Nanobody design against a Flavihumibacter 3-hydroxyacyl-ACP dehydratase

Target, 3-hydroxyacyl-ACP dehydratase from Flavihumibacter: MLINDFCTVQNLDNQPGSIKAALHWNSHHAIFEGHFPGQPVVPGVCMLQITKELMELCLARKIALRESGQMKFLQFIDPRITPDVDILISFSQEENGLYTTSATLQKEKVIFFRFTGVFSALQTDEGEI

Starting nanobody, numbered sequentially along the chain: DVQLQESGGGLVQAGGSLRLSCAASGSGGPIFAMGWWRQAPGKEREFVARISSQGNPELADSVKGRFTISIDSAENTLALQMNRLKPEDTAVYYCFARFFDKYWGQGTQVTVSS

The two are predicted to dock like this:
């Protein structure tokens, strides 16, 4: 789980269909050694994984990505320059555990990541959430 | 750090009702979910009911229609109303809370006599 390892979550505002928070990067995380020596960059796959994990926490339900619409990595995040970013997730529950989702990672006027897609709820498991 | 304290367990005749409560104290950050799990003698711990911070309750099939889960946000208290109890409901009932970490209560015994 990347939350509480790769980043911490601050200022969480968890409302029906709306999740907003600040992410604070763990700049000493081993992922940054592979991405990249001398210039750390938050990997795009980590941005999507964090979005999924935060939704799973707030829904108390394991979810899986079923289809992606947009997935845009608009600017690199160097944790030394941008130690915190805002994450904004909007979703609506359609039928039988489908969640039409949009998410951004941004700071002030700069957008780093934009995602749209559909997640499905998975079965309840005591060890999953 | 968070501590969970269950109450409301006891002995009841089949067909009766009990109401379990769980009070959370301490600080563990935002709460994402609370719920109830149970363990009968000789069996694995099993899911009973959960309510998410988004307000969605979920109940195990074996208790749907008989049990109701609720949360009192003002009191930070989780409740499980158990109606039409059966001997098969006999177990230790554990409160569970999901903050960023997972917390368990000590358990409260529920015994349903035939």
């Amino acid at each position: 789980m990347l939350i509480n390892d790769f980043c911490t979550v601050q200022n969480l505002d968890n409302q029906p269909g709306s999740i907003k928070a600040a992410l604070h990067w763990n700049s000493h995380h081993a992922i940054f050694e592979g991405h990249f020596p001398g210039q750390p960059v938050v990997p795009g796959v980590c941005m999507l994984q964090i979005t999924k994990e935060l939704m799973e926490l707030c829904l108390a339900r394991k979810i899986a990505l079923r289809e992606s619409g947009q997935m845009k990595f608009l600017q690199f995040i160097d944790p030394r320059i941008t130690p915190d970013v805002d994450i904004l997730i909007s979703f609506s529950q359609e039928e039988n555990g489908l969640y039409t989702t949009s998410a951004t990672l941004q700071k002030e006027k700069v957008i780093f990541f934009r995602f749209t897609g559909v997640f499905s709820a998975l079965q309840t498991d005591e060890g999953e959430i | 750090d968070v501590q969970l304290q269950e109450s409301g367990g006891g002995l009841v005749q089949a067909g009766g009702s009990l109401r379990l409560s769980c009070a959370a104290s301490g600080s563990g950050g935002p709460i994402f979910a609370m719920g109830w799990w149970r363990q009968a003698p000789g069996k694995e711990r099993e899911f009973v009911a959960r309510i998410s911070s988004q307000g969605n309750p979920e109940l195990a099939d074996s208790v749907k229609g008989r049990f109701t889960i609720s949360i009192d946000s003002a009191e930070n208290t989780l409740a499980l109303q158990m109606n039409r109890l059966k001997p098969e409901d006999t177990a230790v009932y554990y409160c569970f809370a999901r903050f960023f970490d997972k917390y368990w209560g000590q358990g409260t015994q529920v015994t349903v006599s035939s």

Nothing was assayed; all structures and effects on binding were computed predictions.

Trial 1 made p.Pro30Phe in the binder's CDR1, where the proline lay against target Leu12. The variant was predicted to bind about as avidly as the starting design, which remained the current lead. Phenylalanine kept Leu12 and reached target Asn14, but the larger nonpolar surface apparently added little.

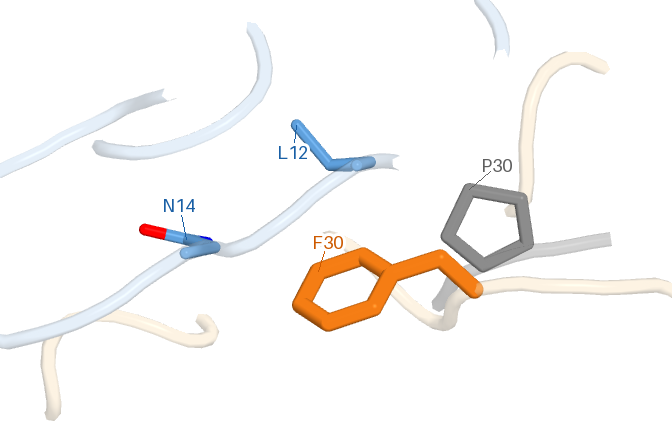
Close-up of p.Pro30Phe with target Leu12 and Asn14, showing the old side chain in gray, the new in orange and target residues in blue. Only one of the repeated predictions is pictured each time, with dashes for its possible hydrogen bonds; the discussion ignores those that don't recur across predictions.

Trial 2 combined p.Gly29Asp + p.Ser52Ala + p.Asn56Tyr. Only Ser52, in CDR2, had a steady contact, with target Leu59. Predicted affinity came out far higher, and the variant became the current lead. Ala52 covered target Leu59 and Ala60, Tyr56 met target Gln93, and Asp29 stayed free; binder Gln54 added contacts with target Ser18 and Ile19. A less polar residue beside Leu59 plausibly helped, though no substitution was isolated.

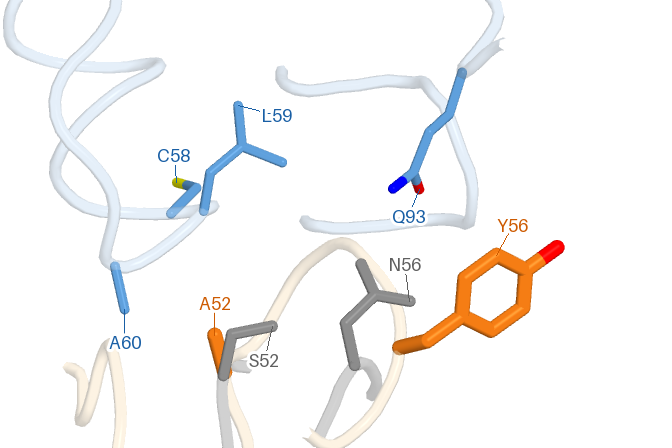
Close-up of p.Ser52Ala + p.Asn56Tyr with target Cys58, Leu59, Ala60 and Gln93.

Trial 3 made p.Asp101Glu at a CDR3 position with no lasting target contact. Predicted binding moved in neither direction appreciably, and the substitution was not kept. Glutamate, equally charged and one carbon longer, also found no partner.

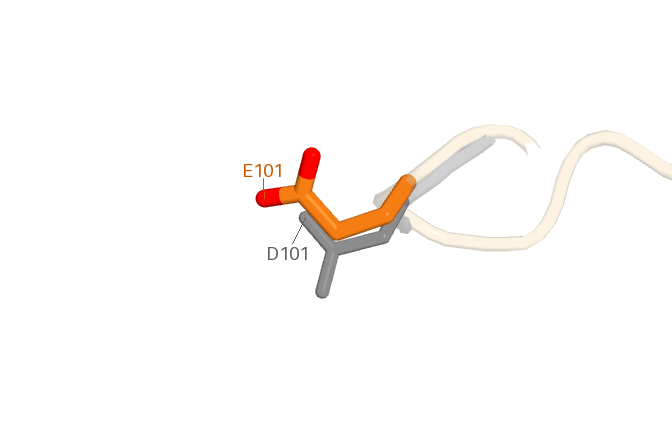
Close-up of p.Asp101Glu, with no target residue near enough to draw.

Trial 4 made p.Ala33Ser in CDR1, where alanine grazed target Ala60. The variant was expected to bind more tightly and became the current lead. Serine also only grazed Ala60, leaving the gain without a local explanation, although binder Arg98 now rested on target Leu57 and binder Lys102 on target Glu128.

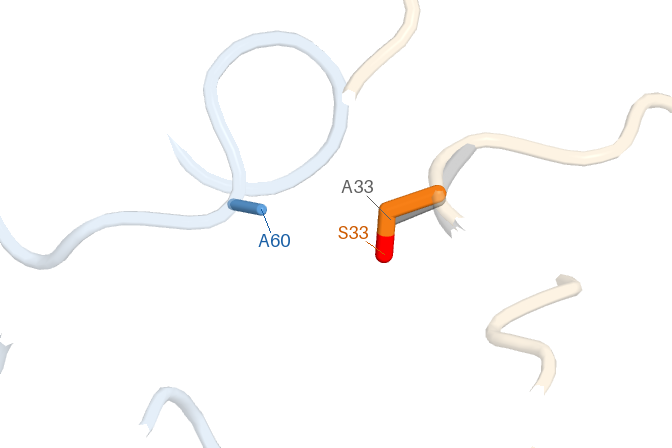
Close-up of p.Ala33Ser with target Ala60.

Trial 5 combined p.Phe32Tyr + p.Ala52Gly + p.Glu58Gln + p.Arg98Lys. Phe32 sat against target Leu12, Leu57 and Cys58, Ala52 against target Leu59, and Arg98 against target Leu57; Glu58 formed a salt bridge with target Arg61. The set greatly hindered predicted binding and was dropped. No reliable complex emerged. Though individually conservative, the substitutions put a hydroxyl by a hydrophobic patch and removed a bridging charge, either of which might have mattered.

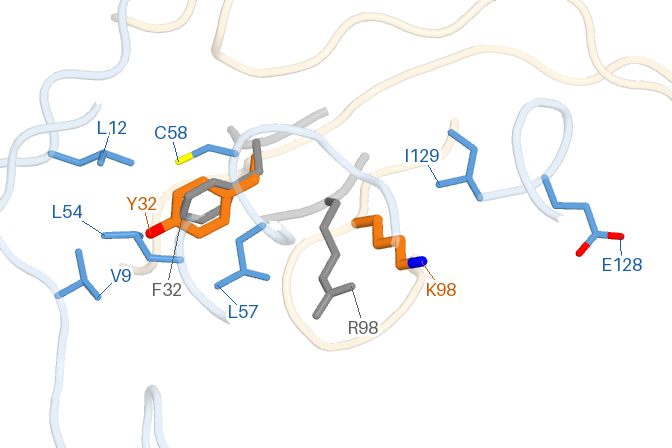
Close-up of p.Phe32Tyr + p.Arg98Lys with target Leu12, Leu57, Cys58 and Ile129.

Trial 6 made p.Ser53Leu in CDR2, where serine hydrogen-bonded to target Asn14 and the backbone of target Cys58. Modelled affinity slipped, and the current lead stood. Leucine leaned on both residues and bonded to them through its backbone alone. Its length may have suited this partly polar spot poorly.

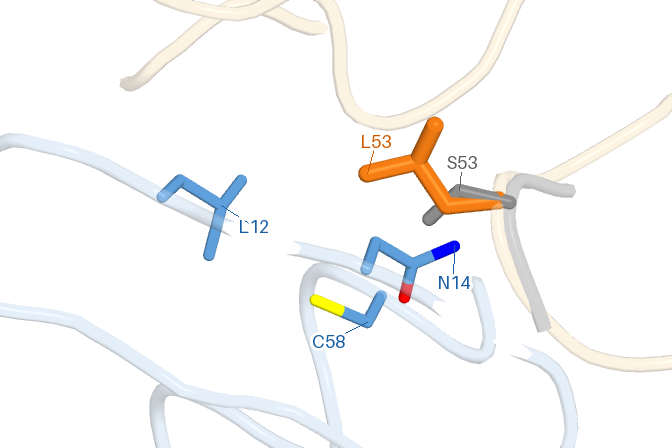
Close-up of p.Ser53Leu with target Leu12, Asn14 and Cys58.

Trial 7 made p.Pro30Arg, replacing the proline against target Leu12. This binder was predicted to bind less avidly than the current lead and was set aside. Arginine only brushed Leu12, and CDR2 lost a backbone bond to target Cys58 and its contact with target Ile19. A flexible, charged side chain probably covered the leucine less well than proline or phenylalanine.

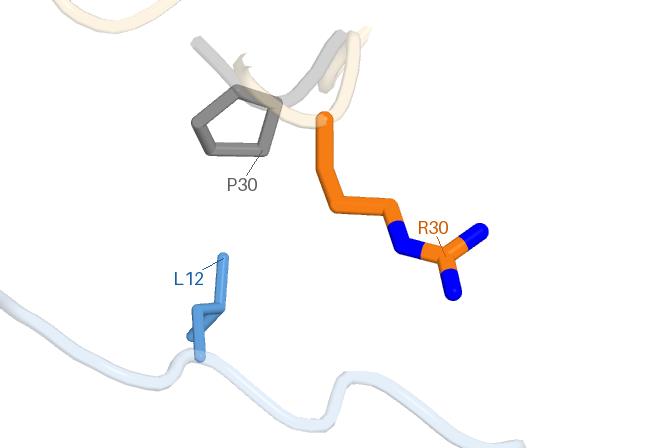
Close-up of p.Pro30Arg with target Leu12.

Trial 8 combined p.Ser33Val + p.Gln54His + p.Tyr56Gln + p.Arg98Gly. Gln54 hydrogen-bonded to target Asn14 and the backbones of Gln15, Gly17, Ser18 and Cys58. Arg98 lay on target Leu57, while Ser33 and Tyr56 skimmed target Ala60 and Gln93. Computed affinity ended far lower, so nothing was kept. The binder could not be placed with confidence, perhaps through losing the glutamine's bonding network or the arginine's packing.

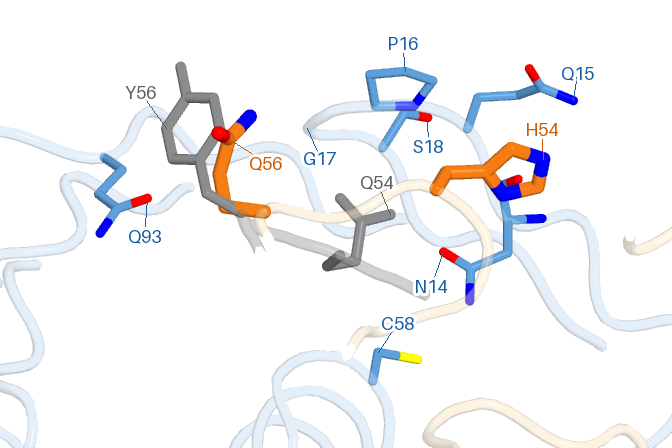
Close-up of p.Gln54His + p.Tyr56Gln, laid onto the earlier pose, with target Asn14 to Ser18, Cys58 and Gln93.

Trial 9 combined p.Ser33Leu + p.Ala52Leu + p.Ser53Ala + p.Arg98Leu, at residues facing target Ala60, Leu59, Asn14 with Cys58, and Leu57, respectively. Predicted binding went sharply downward, and the set was discarded. There was no dependable pose; leucines in place of two small residues may have crowded the interface.

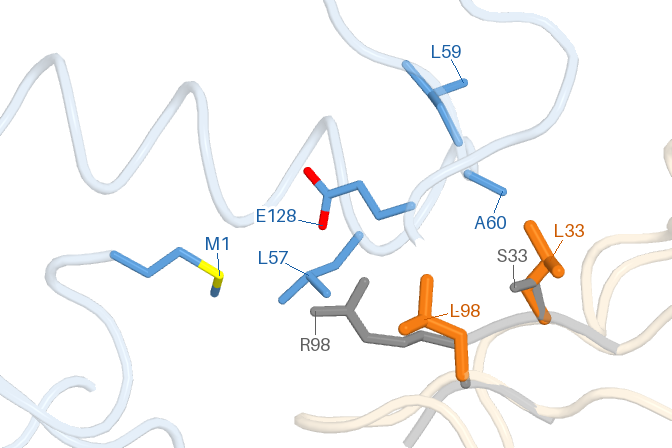
Close-up of p.Arg98Leu + p.Ser33Leu, laid onto the earlier pose, with target Leu57, Leu59 and Ala60.

Trial 10 combined p.Pro30Ser + p.Arg50Lys + p.Ser53Val + p.Lys102Asn. Pro30 touched target Leu12, Arg50 target Ala60, and Lys102 target Glu128; Ser53 bonded to target Asn14 and Cys58. The variant was expected to bind much less tightly and was not adopted. Ser30 bonded to the target backbone at Leu12 and Asn14, Lys50 switched to target Glu128, Val53 met target Asn14 and Gln15, and Asn102 lost touch. CDR3 also let go of target Asn4 and lost the Arg98 contact with target Leu57, which the new bonds seemingly could not offset.

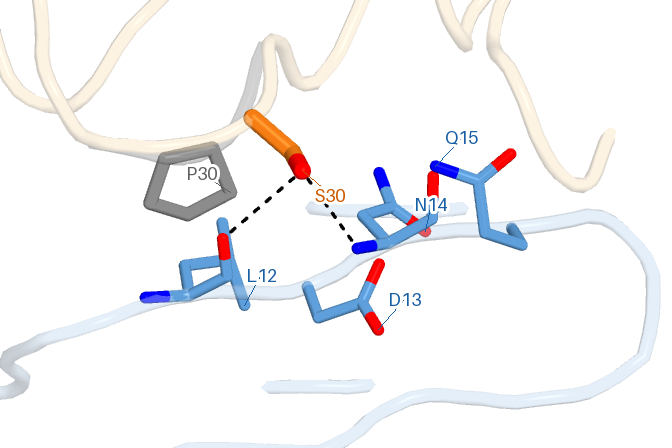
Close-up of p.Pro30Ser, the old binder laid onto the new pose, with target Leu12 to Gln15.

Trial 11 combined p.Phe32Leu + p.Ser53Arg + p.Gln54Asn + p.Arg98His. Phe32 and Arg98 shared target Leu57, while Ser53 and Gln54 bonded to target Asn14 and Cys58. The substitutions strongly hindered modelled binding and were dropped. No credible pose remained. The shorter asparagine may have fallen short of the target loop, but any of the four could have contributed.

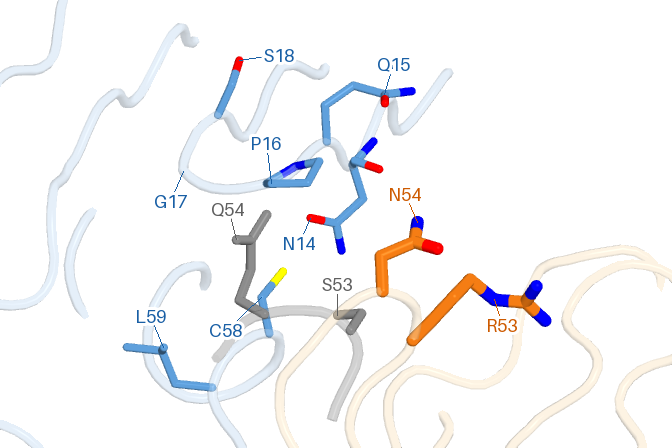
Close-up of p.Gln54Asn + p.Ser53Arg, laid onto the earlier pose, with target Asn14 to Ser18, Cys58 and Leu59.

Trial 12 combined p.Pro30Leu + p.Phe32Tyr + p.Tyr56Phe + p.Arg98Tyr. Pro30, Phe32 and Arg98 together covered target Leu12, Leu57 and Cys58, and Tyr56 grazed target Gln93. Predicted affinity fell steeply, leaving the current lead in place. The binder's position was uncertain. As in trial 5, both Phe32 and Arg98 had changed, suggesting that their shared patch was sensitive.

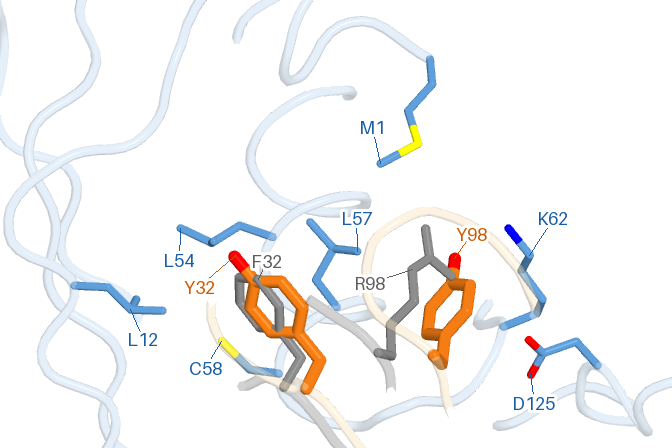
Close-up of p.Phe32Tyr + p.Arg98Tyr with target Leu12, Leu54, Leu57 and Cys58.

Trial 13 combined p.Pro30Val + p.Arg50Phe + p.Glu58Arg + p.Phe100Ile. Pro30 met target Leu12, Arg50 target Ala60, and Glu58 target Arg61, while Phe100 in CDR3 spanned target Ile3, Asn4, Val9 and Leu57. This binder was predicted to bind far less avidly and was not retained. Val30 and Phe50 kept their partners, but Ile100 held only Asn4. Arg58 gained a salt bridge to target Glu126 yet stood near target Arg61. Lost hydrophobic coverage and charge repulsion were both plausible causes.

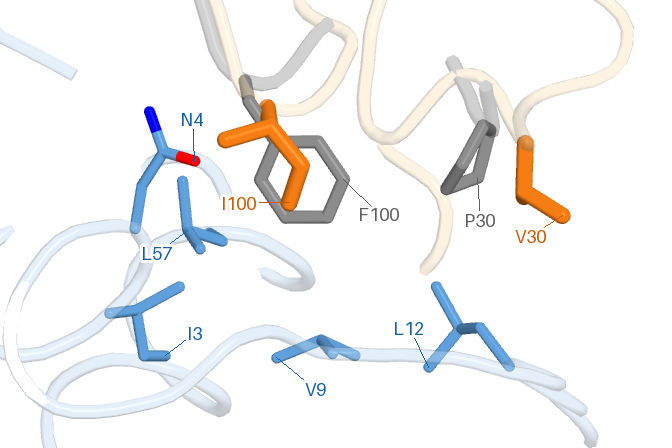
Close-up of p.Phe100Ile + p.Pro30Val with target Ile3, Asn4, Val9, Leu12 and Leu57.

Trial 14 combined p.Pro30Gln + p.Phe32Lys + p.Arg98Ser, at the residues covering target Leu12, Leu57 and Cys58. Computed affinity was left far lower, and the set was rejected. No binding mode was convincing, possibly because polar and charged replacements matched this nonpolar surface poorly.

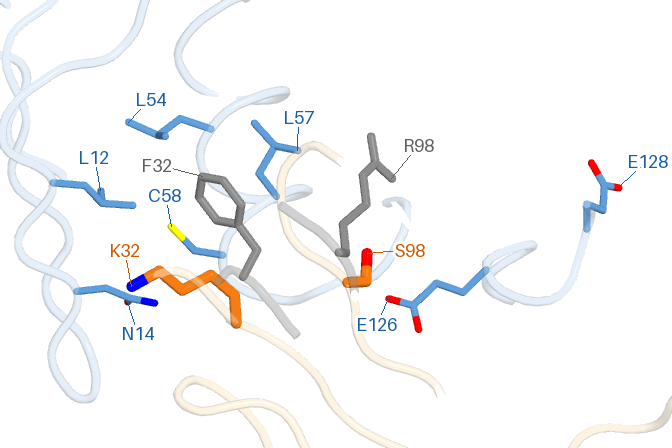
Close-up of p.Phe32Lys + p.Arg98Ser with target Leu12, Leu54, Leu57 and Cys58.

Trial 15 combined p.Gly28Ser + p.Ser53Val + p.Glu58Asp + p.Asp101Glu. Gly28 and Asp101 had no steady partners, Ser53 bonded to target Asn14 and Cys58, and Glu58 paired with target Arg61. Predicted binding moved upward, and this became the current lead. Asp58 kept the salt bridge and added target Thr124, while binder Arg50 gained the backbone of target Ala60 and contact with target Ile129. Ser28 stayed free, and Val53 and Glu101 only brushed target Asn14 and Asn4. Binder Gln54 lost bonds to target Gln15, Gly17 and Ser18. A closer fit around Arg61 and the target's C-terminal residues may have outweighed the lost bonds, but no single substitution could be credited.

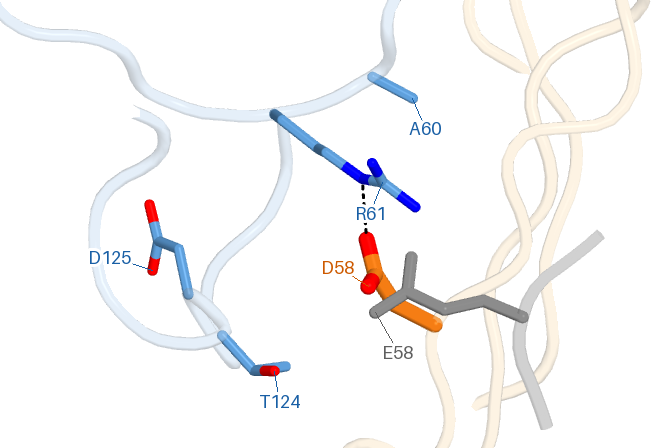
Close-up of p.Glu58Asp with target Ala60, Arg61, Thr124 and Asp125.

Trial 16 combined p.Phe32Leu + p.Ala52Arg + p.Asp58Asn. Phe32 covered target Leu12, Leu57 and Cys58, Ala52 met target Leu59, and Asp58 engaged target Arg61 and Thr124. The variant was expected to bind far less tightly and was dropped. It had no trustworthy pose; the missing ring, a bulky charge beside Leu59 and the neutralized acid were all candidate reasons.

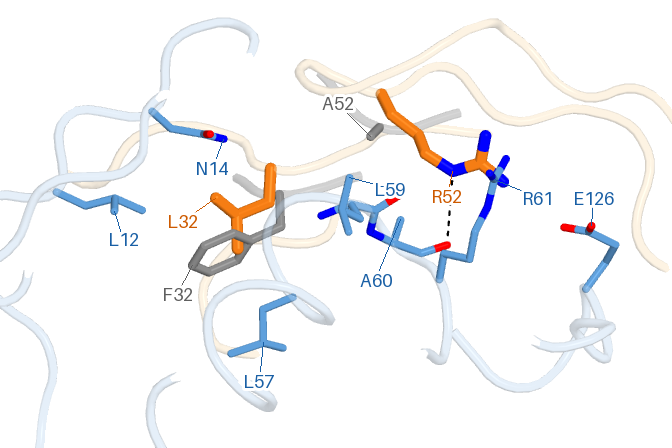
Close-up of p.Phe32Leu + p.Ala52Arg with target Leu12, Leu57, Leu59 and Ala60.

Trial 17 combined p.Pro30Ile + p.Phe32Trp + p.Tyr56Phe + p.Phe99Arg. Pro30 and Phe32 lay on the target's Leu12 patch, Tyr56 now rested on target Leu59, and Phe99 skimmed target Leu57. Together they severely hindered predicted binding and were not kept. Ile30 added target Val9 and Trp32 target Leu54, but Phe56 traded Leu59 for a backbone bond to target Arg61, and Arg99 had no steady partner. Binder Arg50 and Trp37 lost bonds to target Ala60, Asp125 and Glu126, suggesting that extra CDR1 bulk may have shifted the binder.

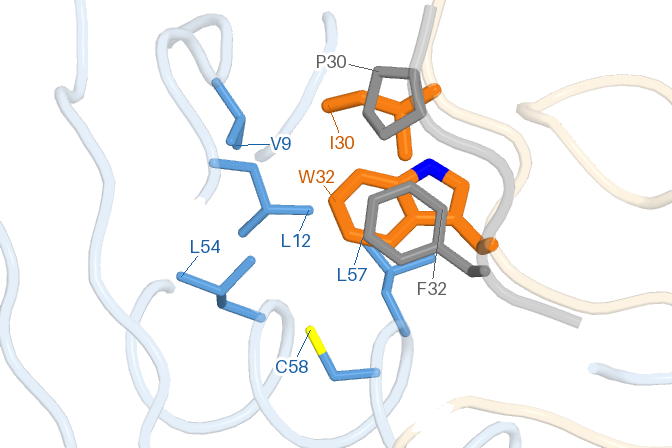
Close-up of p.Phe32Trp + p.Pro30Ile with target Val9, Leu12, Leu54, Leu57 and Cys58.

Trial 18 combined p.Phe32Leu + p.Val53Ala + p.Arg98Trp. Phe32 sat on target Leu12, Leu57 and Cys58, Val53 grazed target Asn14, and Arg98 lay along target Leu57 and Ile129. Modelled affinity dropped sharply, and the current lead stood. The complex could not be modelled confidently, perhaps because both residues sharing Leu57 had again changed shape.

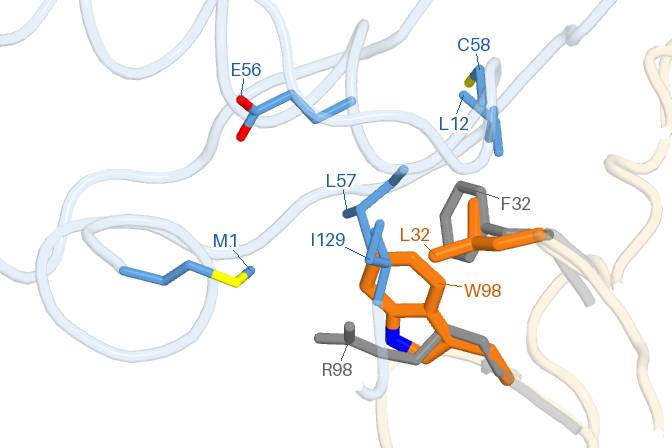
Close-up of p.Arg98Trp + p.Phe32Leu, laid onto the earlier pose, with target Leu12, Leu57, Cys58 and Ile129.

The best design came from trial 15 and carried p.Gly28Ser + p.Gly29Asp + p.Ala33Ser + p.Ser52Ala + p.Ser53Val + p.Asn56Tyr + p.Glu58Asp + p.Asp101Glu. It was predicted to bind far better than the start, with a confidently modelled interface.

Final nanobody: DVQLQESGGGLVQAGGSLRLSCAASGSSDPIFSMGWWRQAPGKEREFVARIAVQGYPDLADSVKGRFTISIDSAENTLALQMNRLKPEDTAVYYCFARFFEKYWGQGTQVTVSS

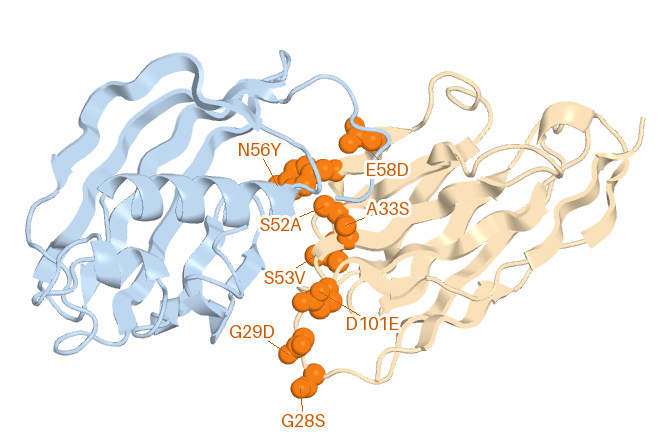
The final complex, with the target pale blue, the binder pale orange and side chains differing from the start as orange spheres.

The predictions favored covering target Ile3, Val9, Leu12, Leu57 and Cys58 with binder Phe32 and Phe100, supported by a nonpolar residue at 30 and by Arg98. Every variant replacing Phe32 or Arg98 fared far worse, though neither was changed alone. They also favored serine at 33, a small alanine at 52 and tyrosine at 56 around target Leu59 and Ala60, Gln54 against the target's Asn14 loop, and an acid at 58 opposite target Arg61. Binder Arg50, Trp37, Phe47, Phe96, Lys102 and Trp104 held the target's C-terminal stretch, Thr124 to Ile129. They disfavored arginine at 30 and leucine at 53, and, on the weaker evidence of combined substitutions, bulk at 52, loss or reversal of the charge at 58, and a smaller side chain at 100.